Reshaping a nanobody against GTP cyclohydrolase

Target, GTP cyclohydrolase from a Bacteroidales bacterium: MFLVLVTYIKPIEDVDAHLANHRAYLDKFYSTGNLICSGPQNPRTGGLLLANFANTNEVWNFIHNDPYYLNQIADYKIVAFNPVKYAKGFEQFVK

Starting nanobody, numbered sequentially along the chain: QVQLQESGGGLVQPGGSLRLSCAASGTTYGLFFMGWYRQAPGKERELVASIIGSSYKEYAESVEGRFTISRDNVKNTLYLQMNSLKPEDTAMYYCRDEIRESWGQGTQVTVSS

A model of the two together, with the target as the first chain:
């Protein structure tokens, strides 16, 4: 399982200008089950995604096609982890 | 921007095999999220198989165990290996880049005795 940390490197106006395209891109991967959840950080300095991909290289392939990456809106960090404890009902997302 | 061209269709007898190819050009990041679709006369276009990266593969129930989606990143080419072909597999087959929502021109597969 992967945590993807998104950090904005452009003003919020530029982030908002690409938000609809970014969300449409994410919707494709929610439909496939690769994305579990995502949302803005608080304070709104970036976003966070929880995802399943085969490996870190596949996560970078996903990132490289994100409108935020393509328009230089954000920097990205990836944390790979294995969920060993989780709430009831979360087991459907544990690969 | 992405240009897709299918090939490898034809006439085959029931129980036969075909391998479809989809050559892609005009992409910087190559093939990541791709699909094969088919459309029989008078029917809607339906998803046959999809692939994300190298290992996330999904198949329609009607083709599971008979068809295999794969890709060659060096050749920038998507494949559909079709085994144990049936008359109901007769259709125009299309590849799609699911990210850019681009379609190829299609290749005809006809399964008939």

Every structure and outcome here comes from computer prediction, and none is measured.

Step 1. Problem: Which way does predicted affinity move with proline in place of Ile52, asparagine in place of Ser55 and lysine in place of Tyr56, all in the nanobody's CDR2? Solution: Sharply downward, with no reliable docking. In the starting design, which remains the reference, Ile52 rests on the target's Phe29 and Thr32, while Ser55 grazes its Ala54. Tyr56 lies against target Phe53 and Ala54 and hydrogen-bonds to the backbone of Asn52. Losing these supports together may be too much.

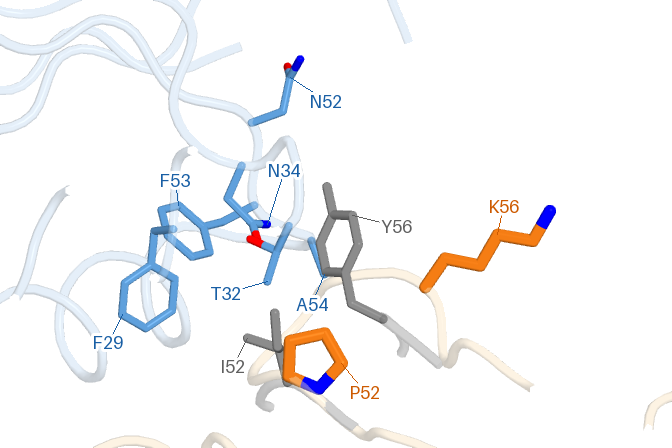
Pro52 and Lys56 overlaid on the earlier pose near target Phe29, Thr32 and Asn52, with old side chains gray, new ones orange and target residues blue. Only one of the repeated predictions is pictured each time, with dashes for its possible hydrogen bonds; only those that persist from model to model count as bonds in the text.

Step 2. Problem: Is it bad news for binding to put proline in place of Ile52, asparagine in place of Ser55 and isoleucine in place of Lys57 in CDR2? Solution: No, good news: predicted binding rises, and this becomes the reference. Pro52 touches only target Thr32, Asn55 settles against target Phe53 and Ala54, and position 57 still makes no lasting contact. The binder's Ser54 gains a hydrogen bond to target Glu58, Phe32 reaches the same glutamate, and Tyr56 meets target Gly33, although Tyr29 leaves target Leu70. The loop seems to sit more snugly, perhaps stiffened by proline.

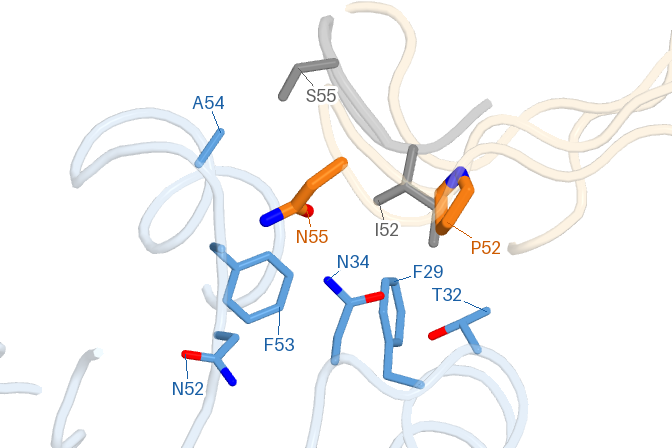
Pro52 and Asn55 near target Thr32, Phe53 and Ala54.

Step 3. Problem: Would a variant with serine in place of Pro52, arginine in place of Ser54 and glycine in place of Asn55 be preferred over the reference? Solution: No, the reference is predicted to bind far better, and the variant finds no convincing position. Arginine might seem a natural partner for target Glu58, but Ser54 already bonds to it through backbone and side chain. Serine and glycine may also loosen CDR2.

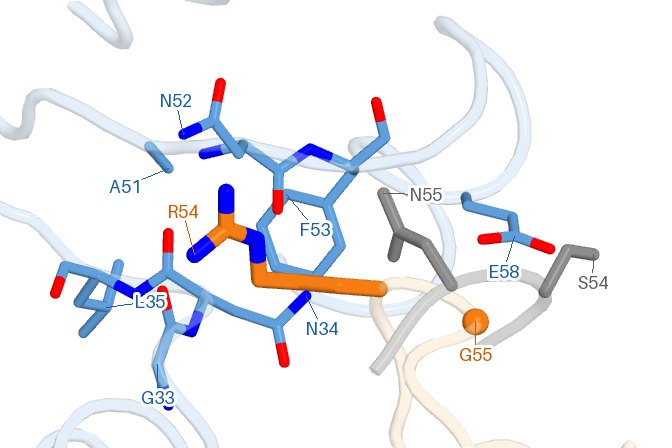
Arg54 and Gly55 overlaid on the earlier pose near target Phe53 and Glu58.

Step 4. Problem: Would phenylalanine in place of Tyr29 and tyrosine in place of Phe33 in CDR1, plus lysine in place of Ser54, be expected to raise or lower binding? Solution: Lower it, most likely by a lot; the docking becomes uncertain. Tyr29 normally leans on target His64, and Phe33 on target Lys28, Phe29 and Thr32. The ring changes look mild, but an added hydroxyl could crowd position 33, and lysine removes the serine hydroxyl that bonds to target Glu58.

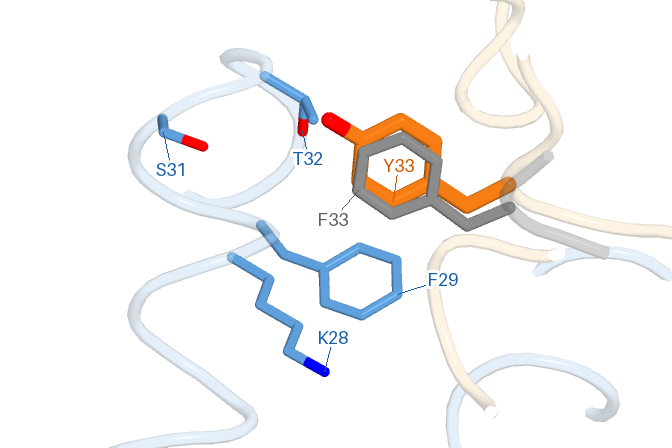
Tyr33 near target Lys28, Phe29 and Thr32.

Step 5. Problem: How does predicted affinity change with tryptophan in place of Tyr29, asparagine in place of Phe33 and histidine in place of Tyr56? Solution: It falls steeply, leaving no trustworthy pose. Asparagine offers little of the greasy surface that Phe33 presents to target Phe29. The other swaps alter the rings that meet target His64 and target Gly33, Asn34, Asn52 and Lys95, so the cause cannot be isolated.

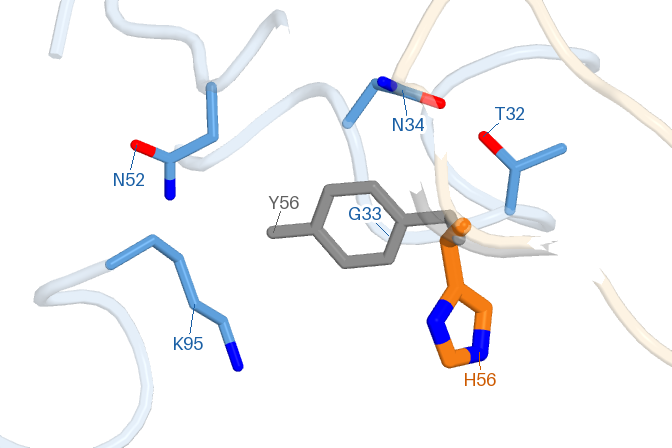
His56 overlaid on the earlier pose near target Gly33, Asn34, Asn52 and Lys95.

Step 6. Problem: Where does modelled affinity go with tyrosine in place of Gly53, phenylalanine in place of Ser54 and, in CDR3, leucine in place of Ile99? Solution: Far downward, without a dependable complex. Gly53 skims target Glu58 and Ser54 bonds to it, so large rings here probably crowd the acid while removing its partner. Leucine also reshapes the side chain that rests on target Tyr25 and Asn65.

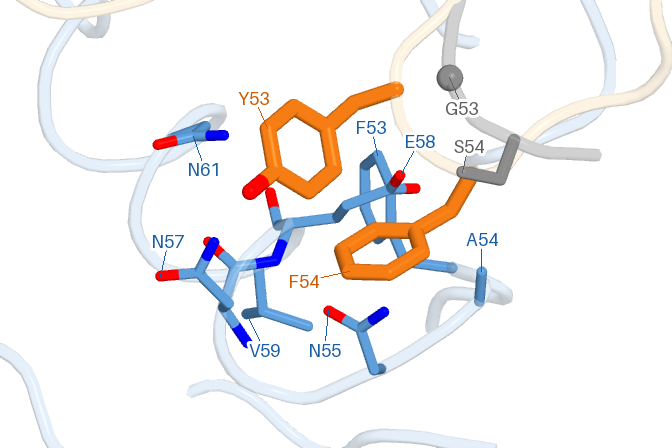
Tyr53 and Phe54 overlaid on the earlier pose near target Glu58 and Asn61.

Step 7. Problem: Should binding suffer with alanine in place of Pro52, glycine in place of Asn55 and lysine in place of Tyr56? Solution: Yes, predicted binding suffers badly, and the nanobody has no clear placement. The swaps remove the proline ring beside target Thr32, the side chain against target Phe53 and Ala54, and the tyrosine bonded to target Asn52. CDR2 may be left too flexible, with too little to hold.

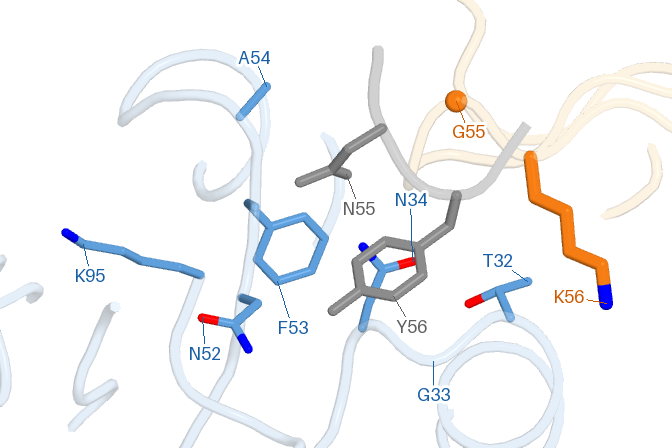
Gly55 and Lys56 near target Asn34, Asn52 and Phe53.

Step 8. Problem: Would serine in place of Pro52, threonine in place of Gly53 and serine in place of Tyr56 be favored over the reference? Solution: No, the reference is modelled as much stronger, and the variant's pose is unresolved. The small serines probably cover less of the target from Thr32 to Asn34. Branched threonine may also resist a backbone turn that glycine allows.

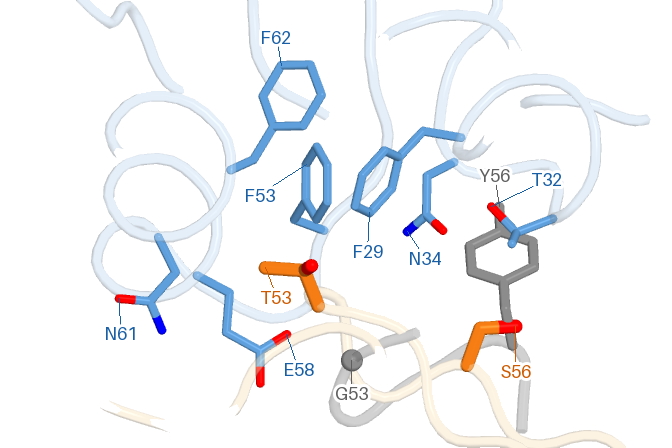
Thr53 and Ser56 overlaid on the earlier pose near target Thr32, Asn34 and Glu58.

Step 9. Problem: Should proline in place of Phe33, leucine in place of Ser54 and leucine in place of Tyr56 raise or lower binding? Solution: Lower it greatly, by prediction, with no credible docking. Leucine side chains cannot hydrogen-bond to target Glu58 or Asn52. Proline takes away the ring against target Phe29 and may distort the end of CDR1.

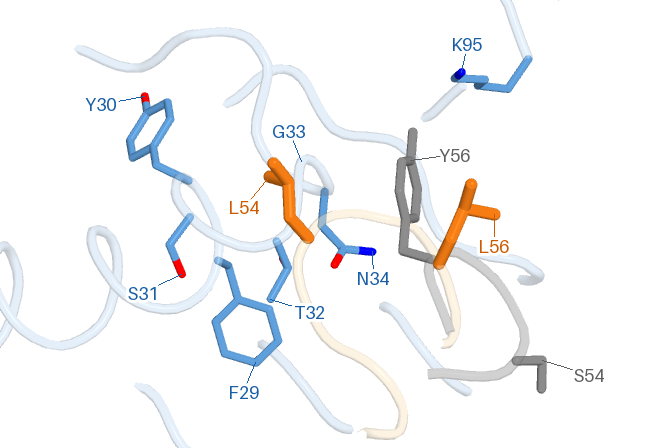
Leu54 and Leu56 overlaid on the earlier pose near target Thr32, Gly33 and Asn34.

Step 10. Problem: What happens to predicted affinity with asparagine in place of Tyr29, leucine in place of Asn55 and lysine in place of Tyr56? Solution: It rises, and this variant becomes the reference. Where tyrosine simply leaned on target His64, Asn29 hydrogen-bonds to that residue's backbone and to target Asn65. Leu55 covers target Asn52 as well as Phe53 and Ala54. Lys56 keeps target Gly33 and Asn34 but gives up Asn52 and Lys95. Since Lys56 also appears in steps 1 and 7, its new companions may be compensating for it.

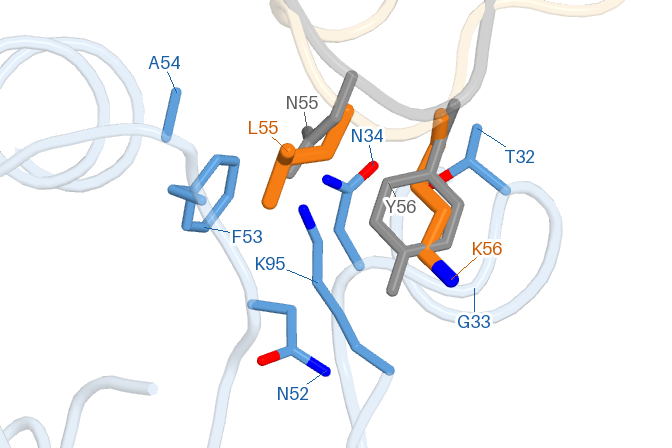
Leu55 and Lys56 near target Gly33, Asn34, Asn52 and Phe53.

Step 11. Problem: In which direction does computed affinity move with isoleucine in place of Phe33, isoleucine in place of Gly53 and serine in place of Arg100? Solution: Steeply downward, and no pose is reliable. Isoleucine is greasy but lacks the flat face Phe33 lays on target Phe29, and it may crowd position 53. In CDR3, serine is probably too short to keep arginine's hydrogen bond to target Asn65.

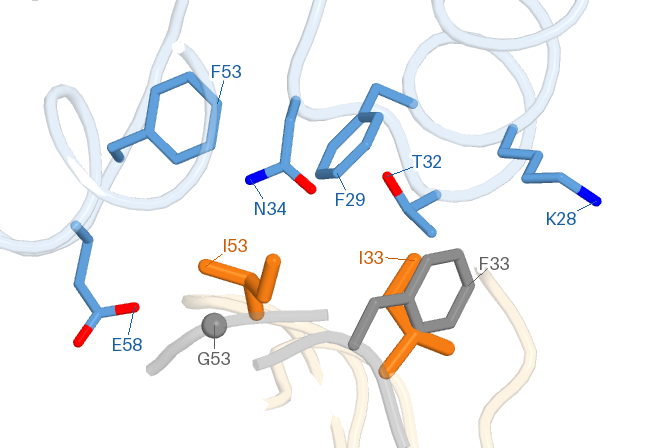
Ile33 and Ile53 near target Phe29, Thr32 and Glu58.

Step 12. Problem: Is there trouble for binding in histidine in place of Phe32, serine in place of Ile99 and arginine in place of Glu101? Solution: Yes, predicted binding drops heavily and the docking is in doubt. Phe32, in CDR1, nestles among target Phe29, Phe53, Glu58, Asn61 and Phe62, a largely aromatic patch that probably suits polar histidine less. Serine shrinks the contact with target Tyr25, and arginine puts a like charge where Glu101 forms a salt bridge with target Lys28.

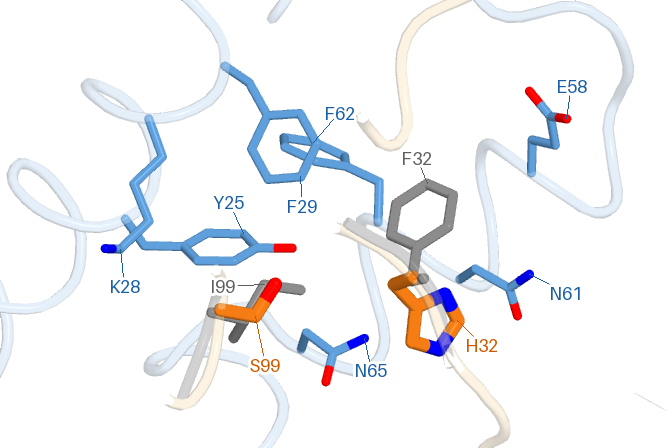
His32 and Ser99 overlaid on the earlier pose near target Tyr25, Phe29 and Phe62.

Step 13. Problem: Would histidine in place of Asn29, tyrosine in place of Phe33 and serine in place of Glu98 beat the reference? Solution: No, the reference is expected to bind far better; the variant has no settled placement. Histidine may not reproduce asparagine's bonds to target His64 and Asn65, and Tyr33 again adds a hydroxyl. Glu98 in CDR3 bonds to target Lys28 through its backbone, which serine could also do, so that contact explains little.

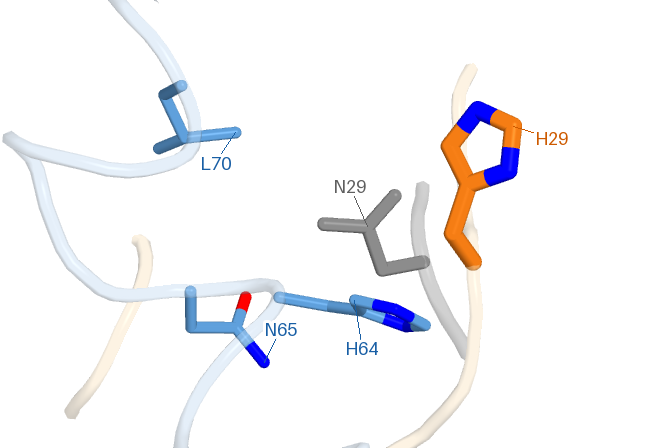
His29 overlaid on the earlier pose near target His64, Asn65 and Leu70.

Step 14. Problem: Would leucine in place of Asn29, threonine in place of Pro52 and tyrosine in place of Lys56 be expected to strengthen or weaken binding? Solution: Weaken it considerably, most likely. Leu29 only brushes target His64 and Asn65, with the hydrogen bonds gone. Thr52 touches target Phe29 instead of Thr32, and Tyr56 reaches target Asn52 while Leu55 loses it. The regained tyrosine contact apparently cannot offset the losses.

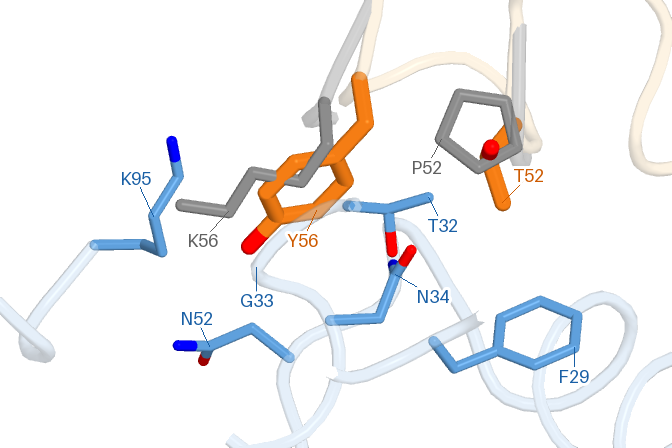
Thr52 and Tyr56 near target Phe29, Thr32 and Asn52.

Step 15. Problem: How does predicted affinity respond to glutamine in place of Asn29, isoleucine in place of Pro52 and tyrosine in place of Glu101? Solution: It falls a long way, with no convincing complex. Glutamine keeps the amide but may overshoot target His64 and Asn65. Isoleucine removes proline's restraint on CDR2, and neutral tyrosine cannot form the salt bridge with target Lys28.

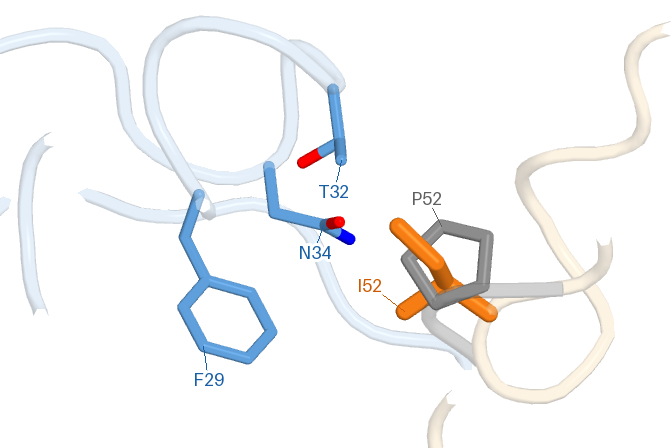
Ile52 near target Phe29, Thr32 and Asn34.

Step 16. Problem: Which way does modelled affinity shift with asparagine in place of Phe32, threonine in place of Ser54 and alanine in place of Ile99? Solution: Sharply downward, and the docking is unclear. Asparagine and alanine probably leave the target's aromatic patch and Tyr25 poorly covered. Threonine retains a hydroxyl for target Glu58, but its own effect is hidden by the other swaps.

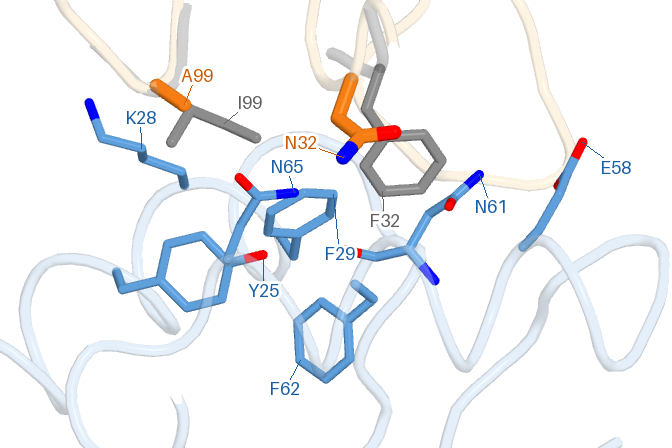
Asn32 and Ala99 overlaid on the earlier pose near target Tyr25, Phe29 and Phe62.

Step 17. Problem: Is it bad news to have glutamine in place of Asn29, arginine in place of Phe32 and tyrosine in place of Leu55? Solution: Yes, predicted binding suffers greatly, with no dependable pose. Burying arginine's charge among the target's phenylalanines is probably costly, even with its Glu58 nearby. The longer amide and bulkier ring may also fit less well at target Asn65 and Phe53, respectively.

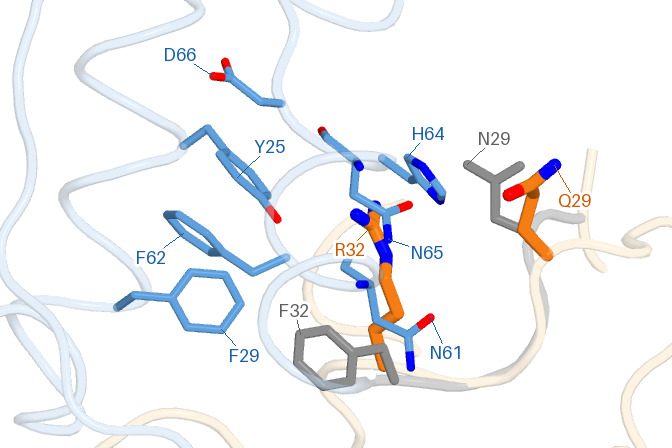
Gln29 and Arg32 overlaid on the earlier pose near target Phe29, Phe62 and Asn65.

Step 18. Problem: Would isoleucine in place of Pro52, serine in place of Leu55 and tyrosine in place of Lys56 be preferred over the reference? Solution: No, the reference is predicted to bind far better. These starting residues recover much of their old arrangement, with Ile52 on target Phe29 and Thr32 and Tyr56 bonded to the backbone of target Asn52. But Ser55 only grazes target Ala54 and Glu58, Asn29 loses its bond to target Asn65, and Phe33 leaves target Lys28. The shape of CDR2 seems to influence how CDR1 sits.

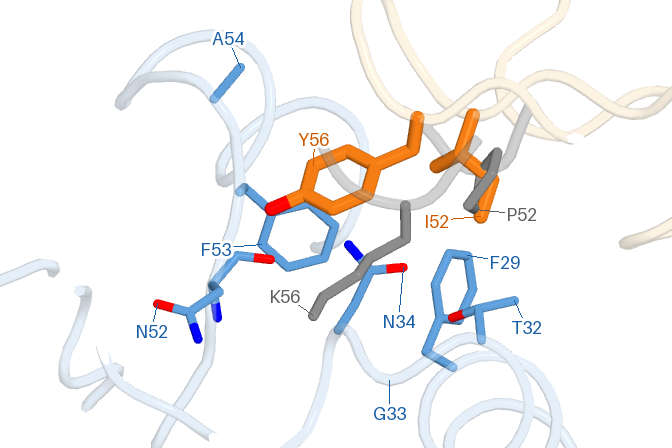
Ile52 and Tyr56 near target Phe29, Thr32, Asn52 and Phe53.

The best design comes from step 10 and carries Asn29, Pro52, Leu55, Lys56 and Ile57. Its interface is modelled with confidence, and it is predicted to bind far better than the start.

Final sequence: QVQLQESGGGLVQPGGSLRLSCAASGTTNGLFFMGWYRQAPGKERELVASIPGSLKIEYAESVEGRFTISRDNVKNTLYLQMNSLKPEDTAMYYCRDEIRESWGQGTQVTVSS

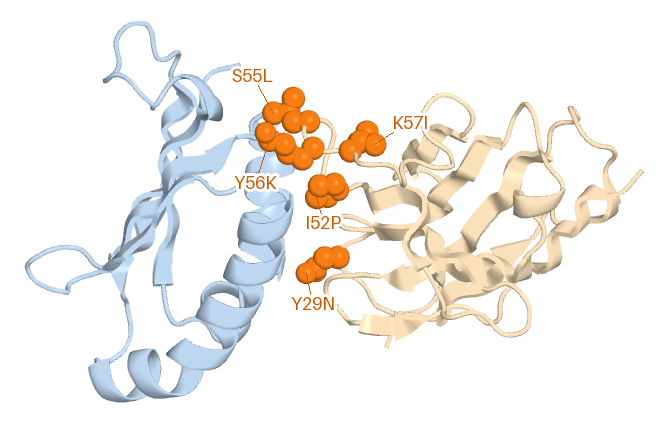
The final complex, with the target pale blue, the binder pale orange and side chains that differ from the start as orange spheres.

What does this target want? Swaps always come in groups, so each preference is an inference. The predictions favor binder phenylalanines at 32 and 33 around target Phe29, and Ile99 against target Tyr25. Around these they favor well-placed polar groups: Asn29 for target His64 and Asn65, Ser54 for target Glu58, Arg100 for target Asn65, and Glu101 with the backbone of Glu98 for target Lys28. In CDR2 they favor proline at 52, glycine at 53 and leucine at 55 over target Asn52 to Ala54, while 56 takes tyrosine or, alongside Asn29 and Leu55, lysine.

The predictions disfavor designs that replace either phenylalanine, enlarge positions 53 or 54, give up the proline, strip the side chain from 55 or remove the negative charge at 101.